# Designing a minibinder for an Exiguobacterium DUF4362 protein

How does a small protein grip a surface where charged, polar and greasy side chains lie close together? That is the problem at this site on the DUF4362 domain-containing protein from Exiguobacterium, where any polar group that gives up its water needs something in return. All structures and outcomes here come from calculation, not experiment.

Target sequence: MRKLGLIVCLLCLAGCGKYTMEEAKENGDIIVQNDVTNSDRFESFLKKSTQGKSDQIRITAFTTEGDPVLYDVKYDGKSYQYTSDSSRDQFGTTDDDRKNEVCKRLVKTTEKEQSVYTLRQCAKGADHELLRLPKQ

Starting binder, the first working design: QDDYYYYFRYEYDGDDDYFYLEDYDYYYDSLSPEIQQLLQEFQQRRPRRDEFFQFLDNLPPGSEVEFGPELIIRIRLQ

The two are predicted to dock like this:
Amino acid sequence: MRKLGLIVCLLCLAGCGKYTMEEAKENGDIIVQNDVTNSDRFESFLKKSTQGKSDQIRITAFTTEGDPVLYDVKYDGKSYQYTSDSSRDQFGTTDDDRKNEVCKRLVKTTEKEQSVYTLRQCAKGADHELLRLPKQ
Amino acid sequence: QDDYYYYFRYEYDGDDDYFYLEDYDYYYDSLSPEIQQLLQEFQQRRPRRDEFFQFLDNLPPGSEVEFGPELIIRIRLQ
Repeated sequence: MRKLGLIVCLLCLAGCGKYTMEEAKENGDIIVQNDVTNSDRFESFLKKSTQGKSDQIRITAFTTEGDPVLYDVKYDGKSYQYTSDSSRDQFGTTDDDRKNEVCKRLVKTTEKEQSVYTLRQCAKGADHELLRLPKQ
Repeated sequence: QDDYYYYFRYEYDGDDDYFYLEDYDYYYDSLSPEIQQLLQEFQQRRPRRDEFFQFLDNLPPGSEVEFGPELIIRIRLQ
């Protein structure tokens, strides 16, 4: 009576879909949890947009359950390529969790206590909110 | 009527940390006195980048900044 085979199968399941806070920090991601970490990287990305220079960022948002959602934004000097990657779905497939499109504009909208950064004029029609930062 | 915006653009001048106004719209009198004063100061001298981004953060709610080689700034009018 050995239960080692079940342990091996559980280890395989435990390895799927992981992208930890430590990996996000090592990758230089902008991290959204309760607060925003590494917002200086986002400000650098905004500067590159004003210079017409290419740049790429990742914004990693953790859900209330602690699961990561990855947002990659690449500026090519003219437009923004938006990719979202959620490795979770209700039925266990992973291919349907990735979305990719091009957006023409990155817009900062001023609110009372924060600035909201949004991709607009996206090919699939929906705007994509990227980040909220406190003013100043 | 649609929303009216005070609209200007900023052209990036190399690696300079300074911002420079290109256009100055006739809706100026509809801006708050605080924004009017800052724009008058910016016309007399080029703002530093940190001064300009602080100005953008203090625009009226609903104001927008479109990023790119020319910044397009739309200040929400009351």

Substitutions are always in the binder, and target residues are identified as such.

## P69Q

Q: Loop residue Pro69 grazes target Ser49, Thr50, Gly52 and Tyr75. What does glutamine do here?

A: It is predicted to be tolerated, with no clear gain, so the working design stands. Gln69 rests against target Gly52, while binder Phe67 loses contact with target Tyr117, perhaps an even trade.

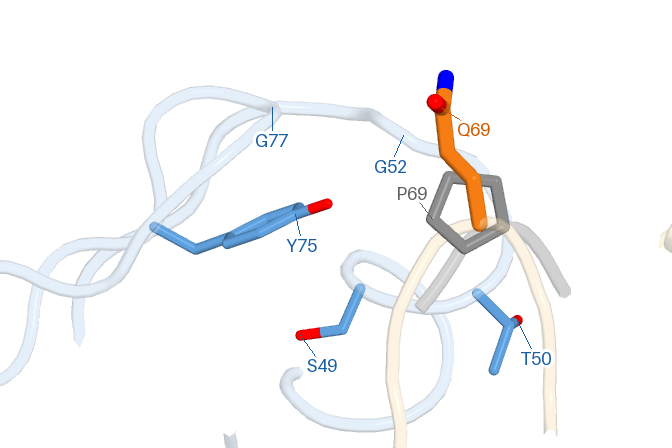
P69Q near target Thr50, Gly52 and Tyr75, with the old side chain gray, the new one orange and target residues blue. These views use one predicted model apiece and draw its polar contacts as dashes; a bond that most other predictions lack is treated as absent in the text.

## G14I + L71K

Q: Loop residue Gly14 brushes target Gln51, and Leu71 in strand 4 lies against target Thr50. How do isoleucine and lysine fare?

A: They are predicted to destabilize the complex greatly. Ile14 finds no lasting partner, and Lys71 only skims the target. Lost nonpolar packing or lost glycine flexibility could be responsible.

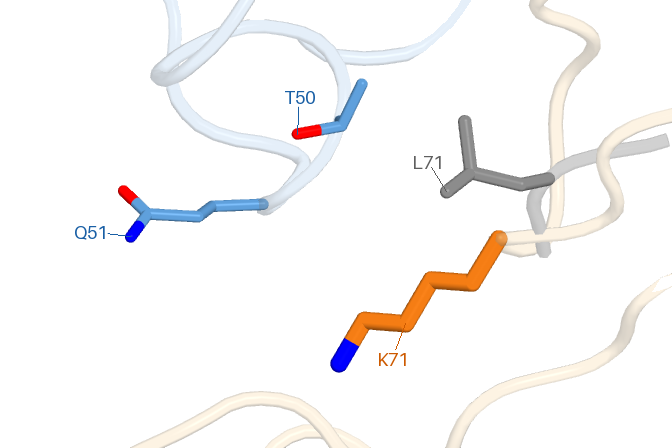
L71K beside target Thr50 and Gln51, with the old binder overlaid on the new pose.

## R49A + V65P

Q: Arg49 in helix 2 presses against the like-charged target Lys47, and Val65 in strand 3 shares a backbone hydrogen bond with target Lys108. What follows from these substitutions?

A: The pair is predicted to be damaging. Pro65 keeps a bond to target Lys108, but binder Gly62 and Ser63 lose theirs to target Thr110, suggesting that proline distorts the strand.

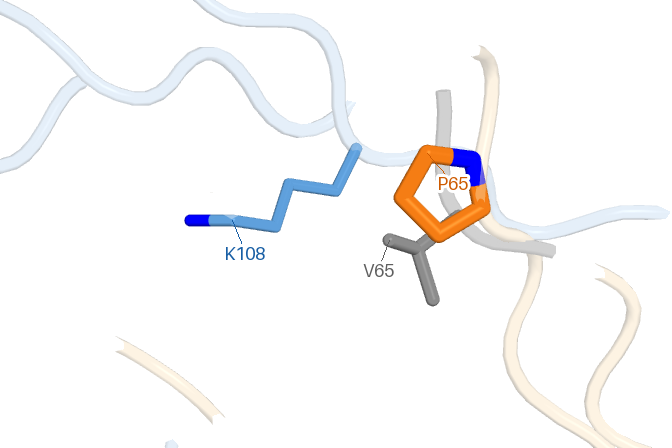
V65P beside target Lys108.

## E64L + E66K

Q: In strand 3, Glu64 and Glu66 form salt bridges with target Arg120 and Arg105, respectively. What happens with leucine and lysine?

A: This is predicted to be severely damaging. No reliable binding arrangement emerges, plausibly because both bridges are removed and a positive charge is offered to an arginine.

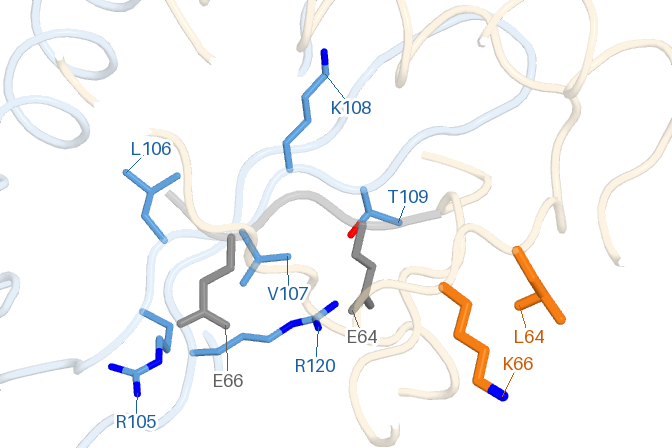
E64L + E66K overlaid on the earlier pose, near target Arg105, Val107 and Arg120.

## L59Y + E64M

Q: Loop residue Leu59 lightly contacts target Thr110 and Lys135, while Glu64 meets target Val107 and Arg120. How do tyrosine and methionine compare?

A: They are predicted to destabilize the complex strongly. Met64 still covers target Val107 but cannot form the salt bridge, a likely cost. Bulky Tyr59, hardly reaching the target, may contribute.

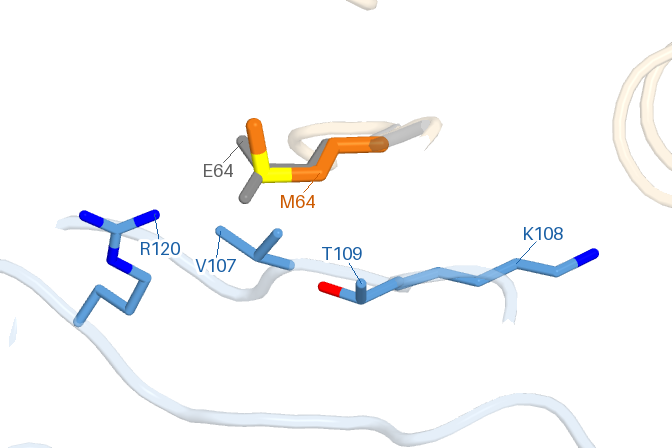
E64M near target Val107 and Arg120.

## L59V + V65S

Q: Leu59 skims the target, and Val65 bonds to the backbone of target Lys108. What if both shrink?

A: The substitutions are predicted to be tolerated, though they are not kept. Val59 settles against target Thr110, and Ser65 preserves the backbone bond, which apparently does not require valine.

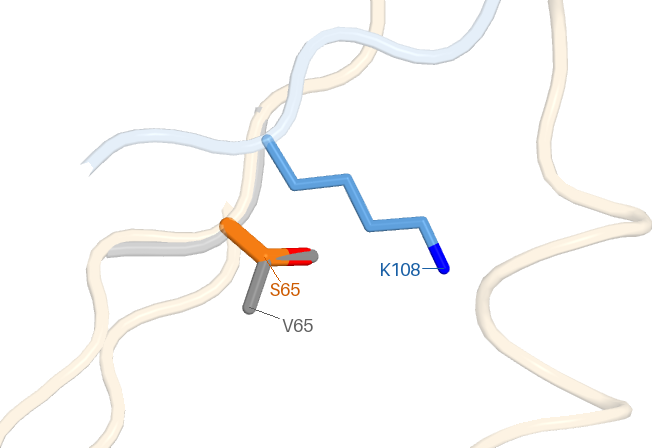
V65S beside target Lys108.

## V65Y + F67D

Q: Val65 and Phe67 pair with the target's strand, and the Phe67 ring nestles among target Leu46, Leu106, Lys108 and Tyr117. What do tyrosine and aspartate bring?

A: The design is predicted to destabilize the complex severely. It has no dependable bound pose, probably because a charge replaces a ring in a largely nonpolar patch, although Tyr65 may also interfere.

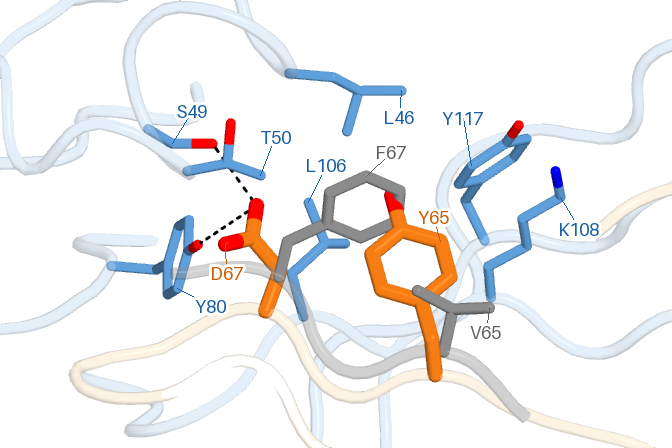
V65Y + F67D with target Leu46, Leu106, Lys108 and Tyr117.

## R49F

Q: Arg49 lies against target Lys47. What does phenylalanine change?

A: It is predicted to stabilize the complex and enters the working design. Phe49 keeps the contact without a positive charge, so relief of repulsion is the likely explanation.

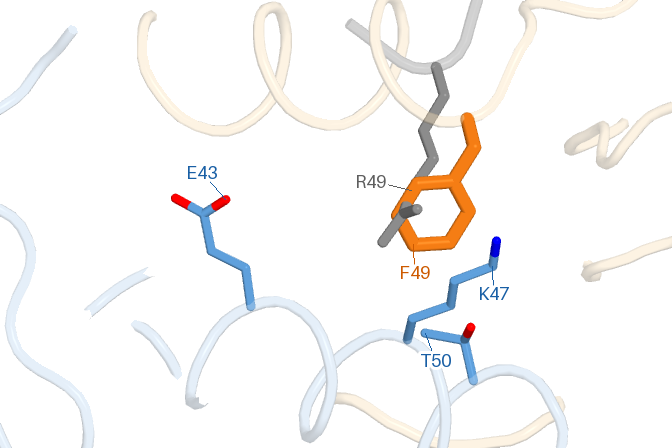
R49F near target Glu43, Lys47 and Thr50.

## D57Y + E64H

Q: Asp57 in helix 2 forms a salt bridge with target Lys108, as Glu64 does with target Arg120. How do two rings perform instead?

A: They are predicted to be highly damaging. Tyr57 hydrogen-bonds to target Glu43 and touches target Gln136, and His64 meets target Thr109. These contacts seem poor compensation for two salt bridges.

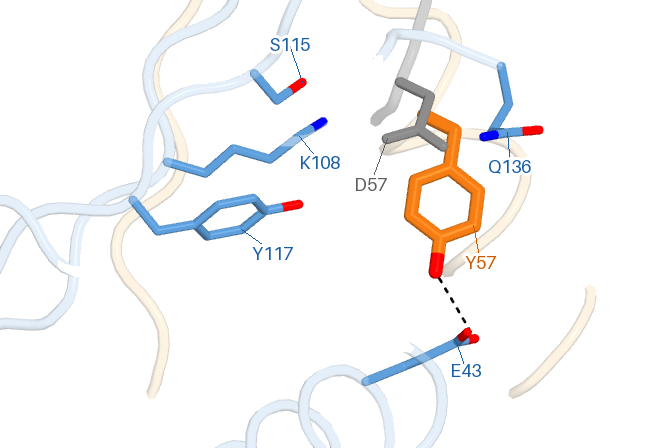
D57Y near target Glu43, Lys108 and Gln136.

## L59N + V65E

Q: Leu59 grazes target Thr110 and Lys135, while Val65 bonds to and leans on target Lys108. What if both become polar?

A: Together they are predicted to destabilize the complex greatly. The contacts are essentially unchanged and do not explain why.

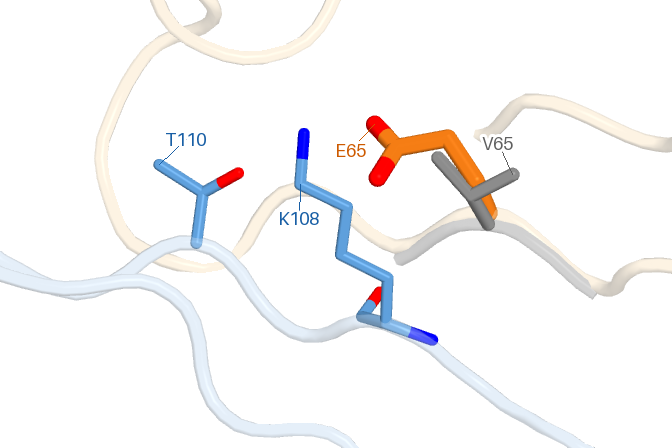
V65E near target Lys108 and Thr110.

## F49D + D57K

Q: Phe49 rests on target Lys47, and Asp57 pairs with target Lys108. What comes of adding one charge and reversing another?

A: The combination is predicted to be damaging. Asp49 scarcely reaches target Lys47, which loses its salt bridge to binder Asp17. Lys57 bridges to target Glu43 instead of its predecessor's partner, apparently too little to offset the losses.

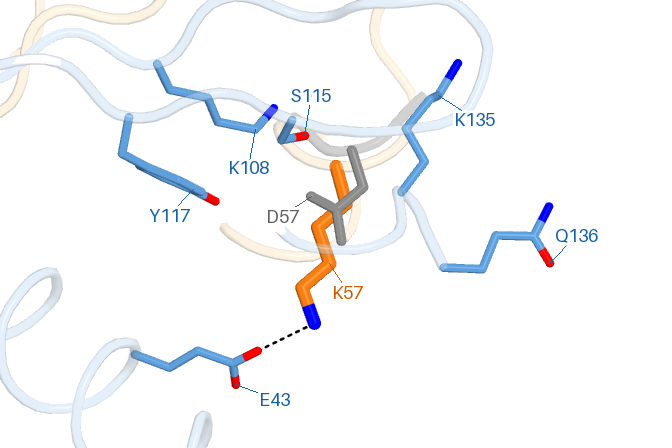
D57K near target Glu43 and Lys108.

## D57A + L59V

Q: Asp57 bridges to target Lys108, and Leu59 sits at the interface's edge. How do smaller side chains fare?

A: They are predicted to destabilize the complex. Ala57 touches target Gln136 but forms no bridge. Since Val59 appears in an earlier tolerated design, the missing carboxylate is the likelier cause.

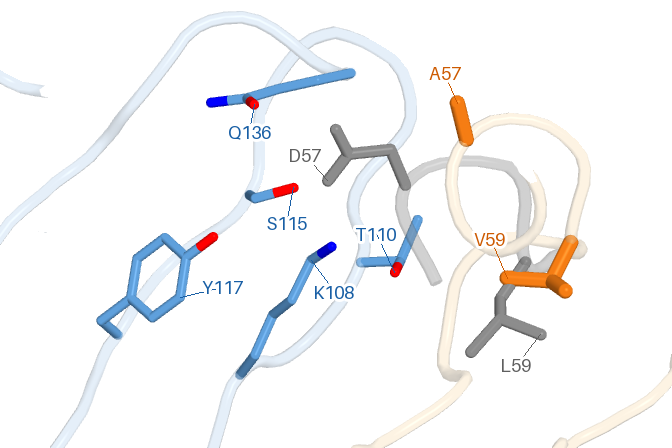
D57A + L59V near target Lys108, Thr110 and Gln136.

## L56V + L59R

Q: Leu56 in helix 2 brushes target Lys108 and Thr110, and Leu59 brushes target Thr110 and Lys135. What do valine and arginine do?

A: This pair is predicted to be very damaging. Arg59 has no stable partner, and binder Gly62 and Ser63 lose their backbone bonds to target Thr110. The leucines may help position the start of strand 3.

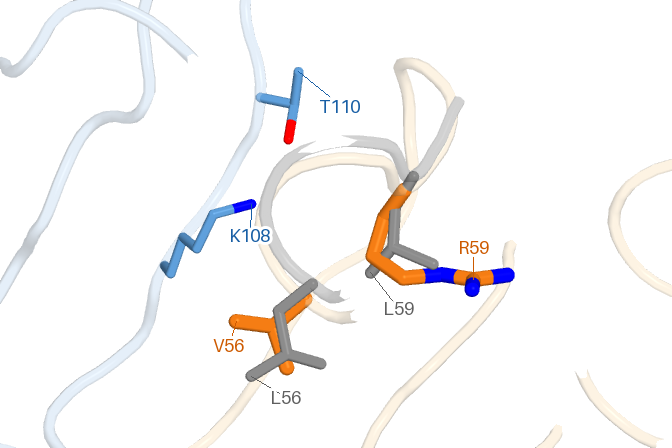
L56V + L59R near target Lys108 and Thr110.

## F19Y + P61D

Q: Phe19 in strand 2 contacts target Thr50, and loop residue Pro61 contacts target Glu111. What is the effect of a hydroxyl and a carboxylate?

A: The pair is predicted to be advantageous, and both join the working design. Tyr19 adds a hydrogen bond to target Thr50, while Asp61 touches target Lys112 and forms a salt bridge with target Lys135. Either substitution could supply the gain.

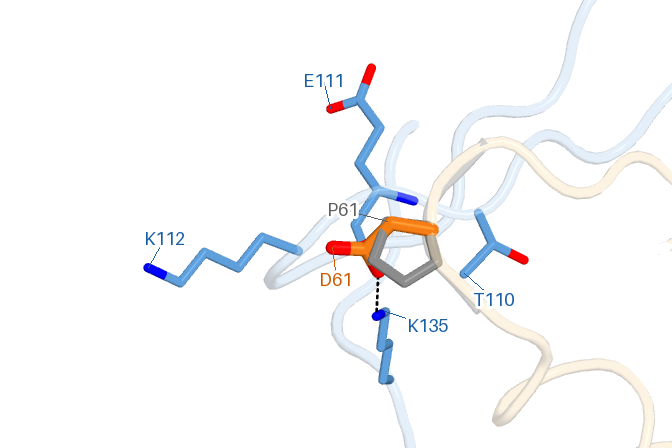
P61D near target Glu111, Lys112 and Lys135.

## D57Q + P69A

Q: Asp57 now engages target Lys108, Ser115, Lys135 and Gln136, while Pro69 skirts target Thr50 and its neighbours. What happens with glutamine and alanine?

A: The change is predicted to destabilize the complex. Gln57 merely rests on target Gln136 and Ala69 stays peripheral, pointing to the lost salt bridge and hydrogen bonds.

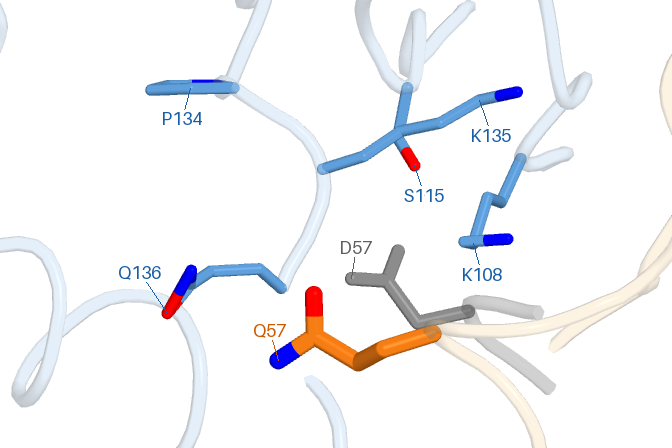
D57Q near target Lys108, Ser115 and Gln136.

## D57Q + V65Q

Q: Asp57 and Val65 both hold target Lys108, through side chain and backbone respectively. How do two glutamines compare?

A: They are predicted to be damaging. Gln65 retains the backbone bond, but Gln57 makes only glancing contacts, again suggesting that the negative charge matters.

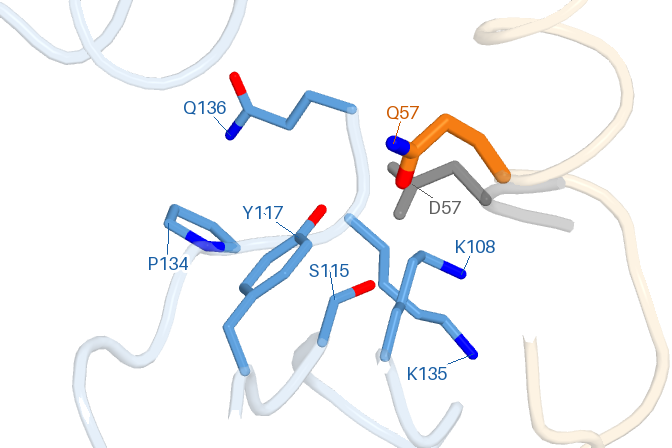
D57Q near target Lys108, Tyr117 and Lys135.

## F49Q + F52L

Q: In helix 2, Phe49 lies on target Lys47, and Phe52 has no consistent target contact. What follows when both rings are replaced?

A: The substitutions are predicted to stabilize the complex and are carried forward. Gln49 still touches target Lys47, now joined by binder Phe53, and the Phe67 backbone gains a hydrogen bond to target Tyr80. Asp57 loses its bonds to target Ser115 and Gln136. The helix may settle differently, but neither substitution can be credited alone.

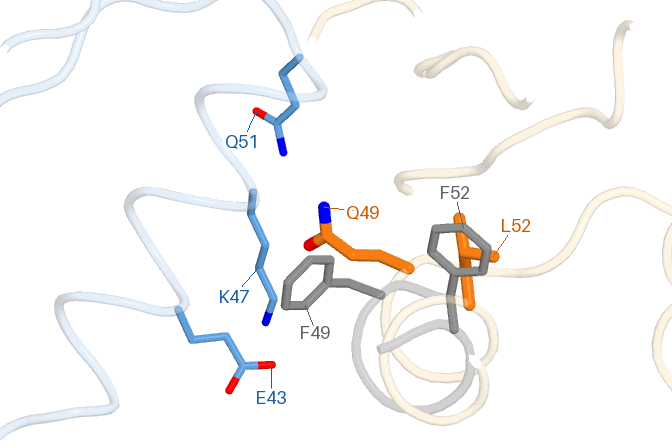
F49Q + F52L with target Glu43, Lys47 and Gln51.

## D61G + F67V

Q: Asp61 bridges to target Lys135, and Phe67 contacts target Leu46, Thr50, Leu106, Lys108 and Tyr117. What does trimming both do?

A: It is predicted to be strongly damaging. Gly61 forms no bridge, and Val67 holds only target Leu106. Both losses probably contribute.

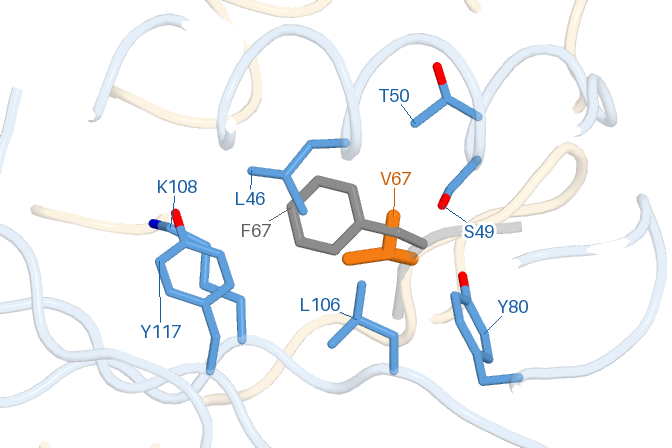
F67V among target Leu46, Leu106 and Tyr117.

## What this target wants from a binder

The best design carries F19Y + R49Q + F52L + P61D and is predicted to form a far more favorable complex than the starting binder, with a confidently modelled interface.

Final sequence: QDDYYYYFRYEYDGDDDYYYLEDYDYYYDSLSPEIQQLLQEFQQRRPRQDELFQFLDNLPDGSEVEFGPELIIRIRLQ

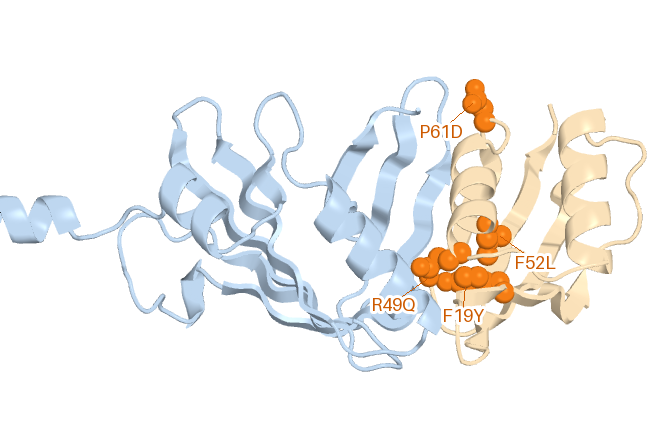
The final complex, with the target pale blue, the binder pale orange and side chains that differ from the start as orange spheres.

The predictions favor a binder whose strand 3 pairs with the backbone of target Leu106, Lys108 and Thr110, with a large nonpolar ring at binder position 67. Around it, they favor acidic side chains at binder positions 57, 64 and 66, facing target Lys108, Arg120 and Arg105. Binder Asp61 near target Lys135 and binder Tyr19 on target Thr50 are favored together, and position 49 does best with an uncharged side chain long enough to lie against target Lys47.

They disfavor removing or reversing those negative charges, shrinking or charging position 67, and placing proline in the pairing strand. Binder positions 56, 59 and 71 appear best left as leucine, though valine is tolerated at 59. Most of these preferences rest on paired substitutions, so each residue's share remains an inference.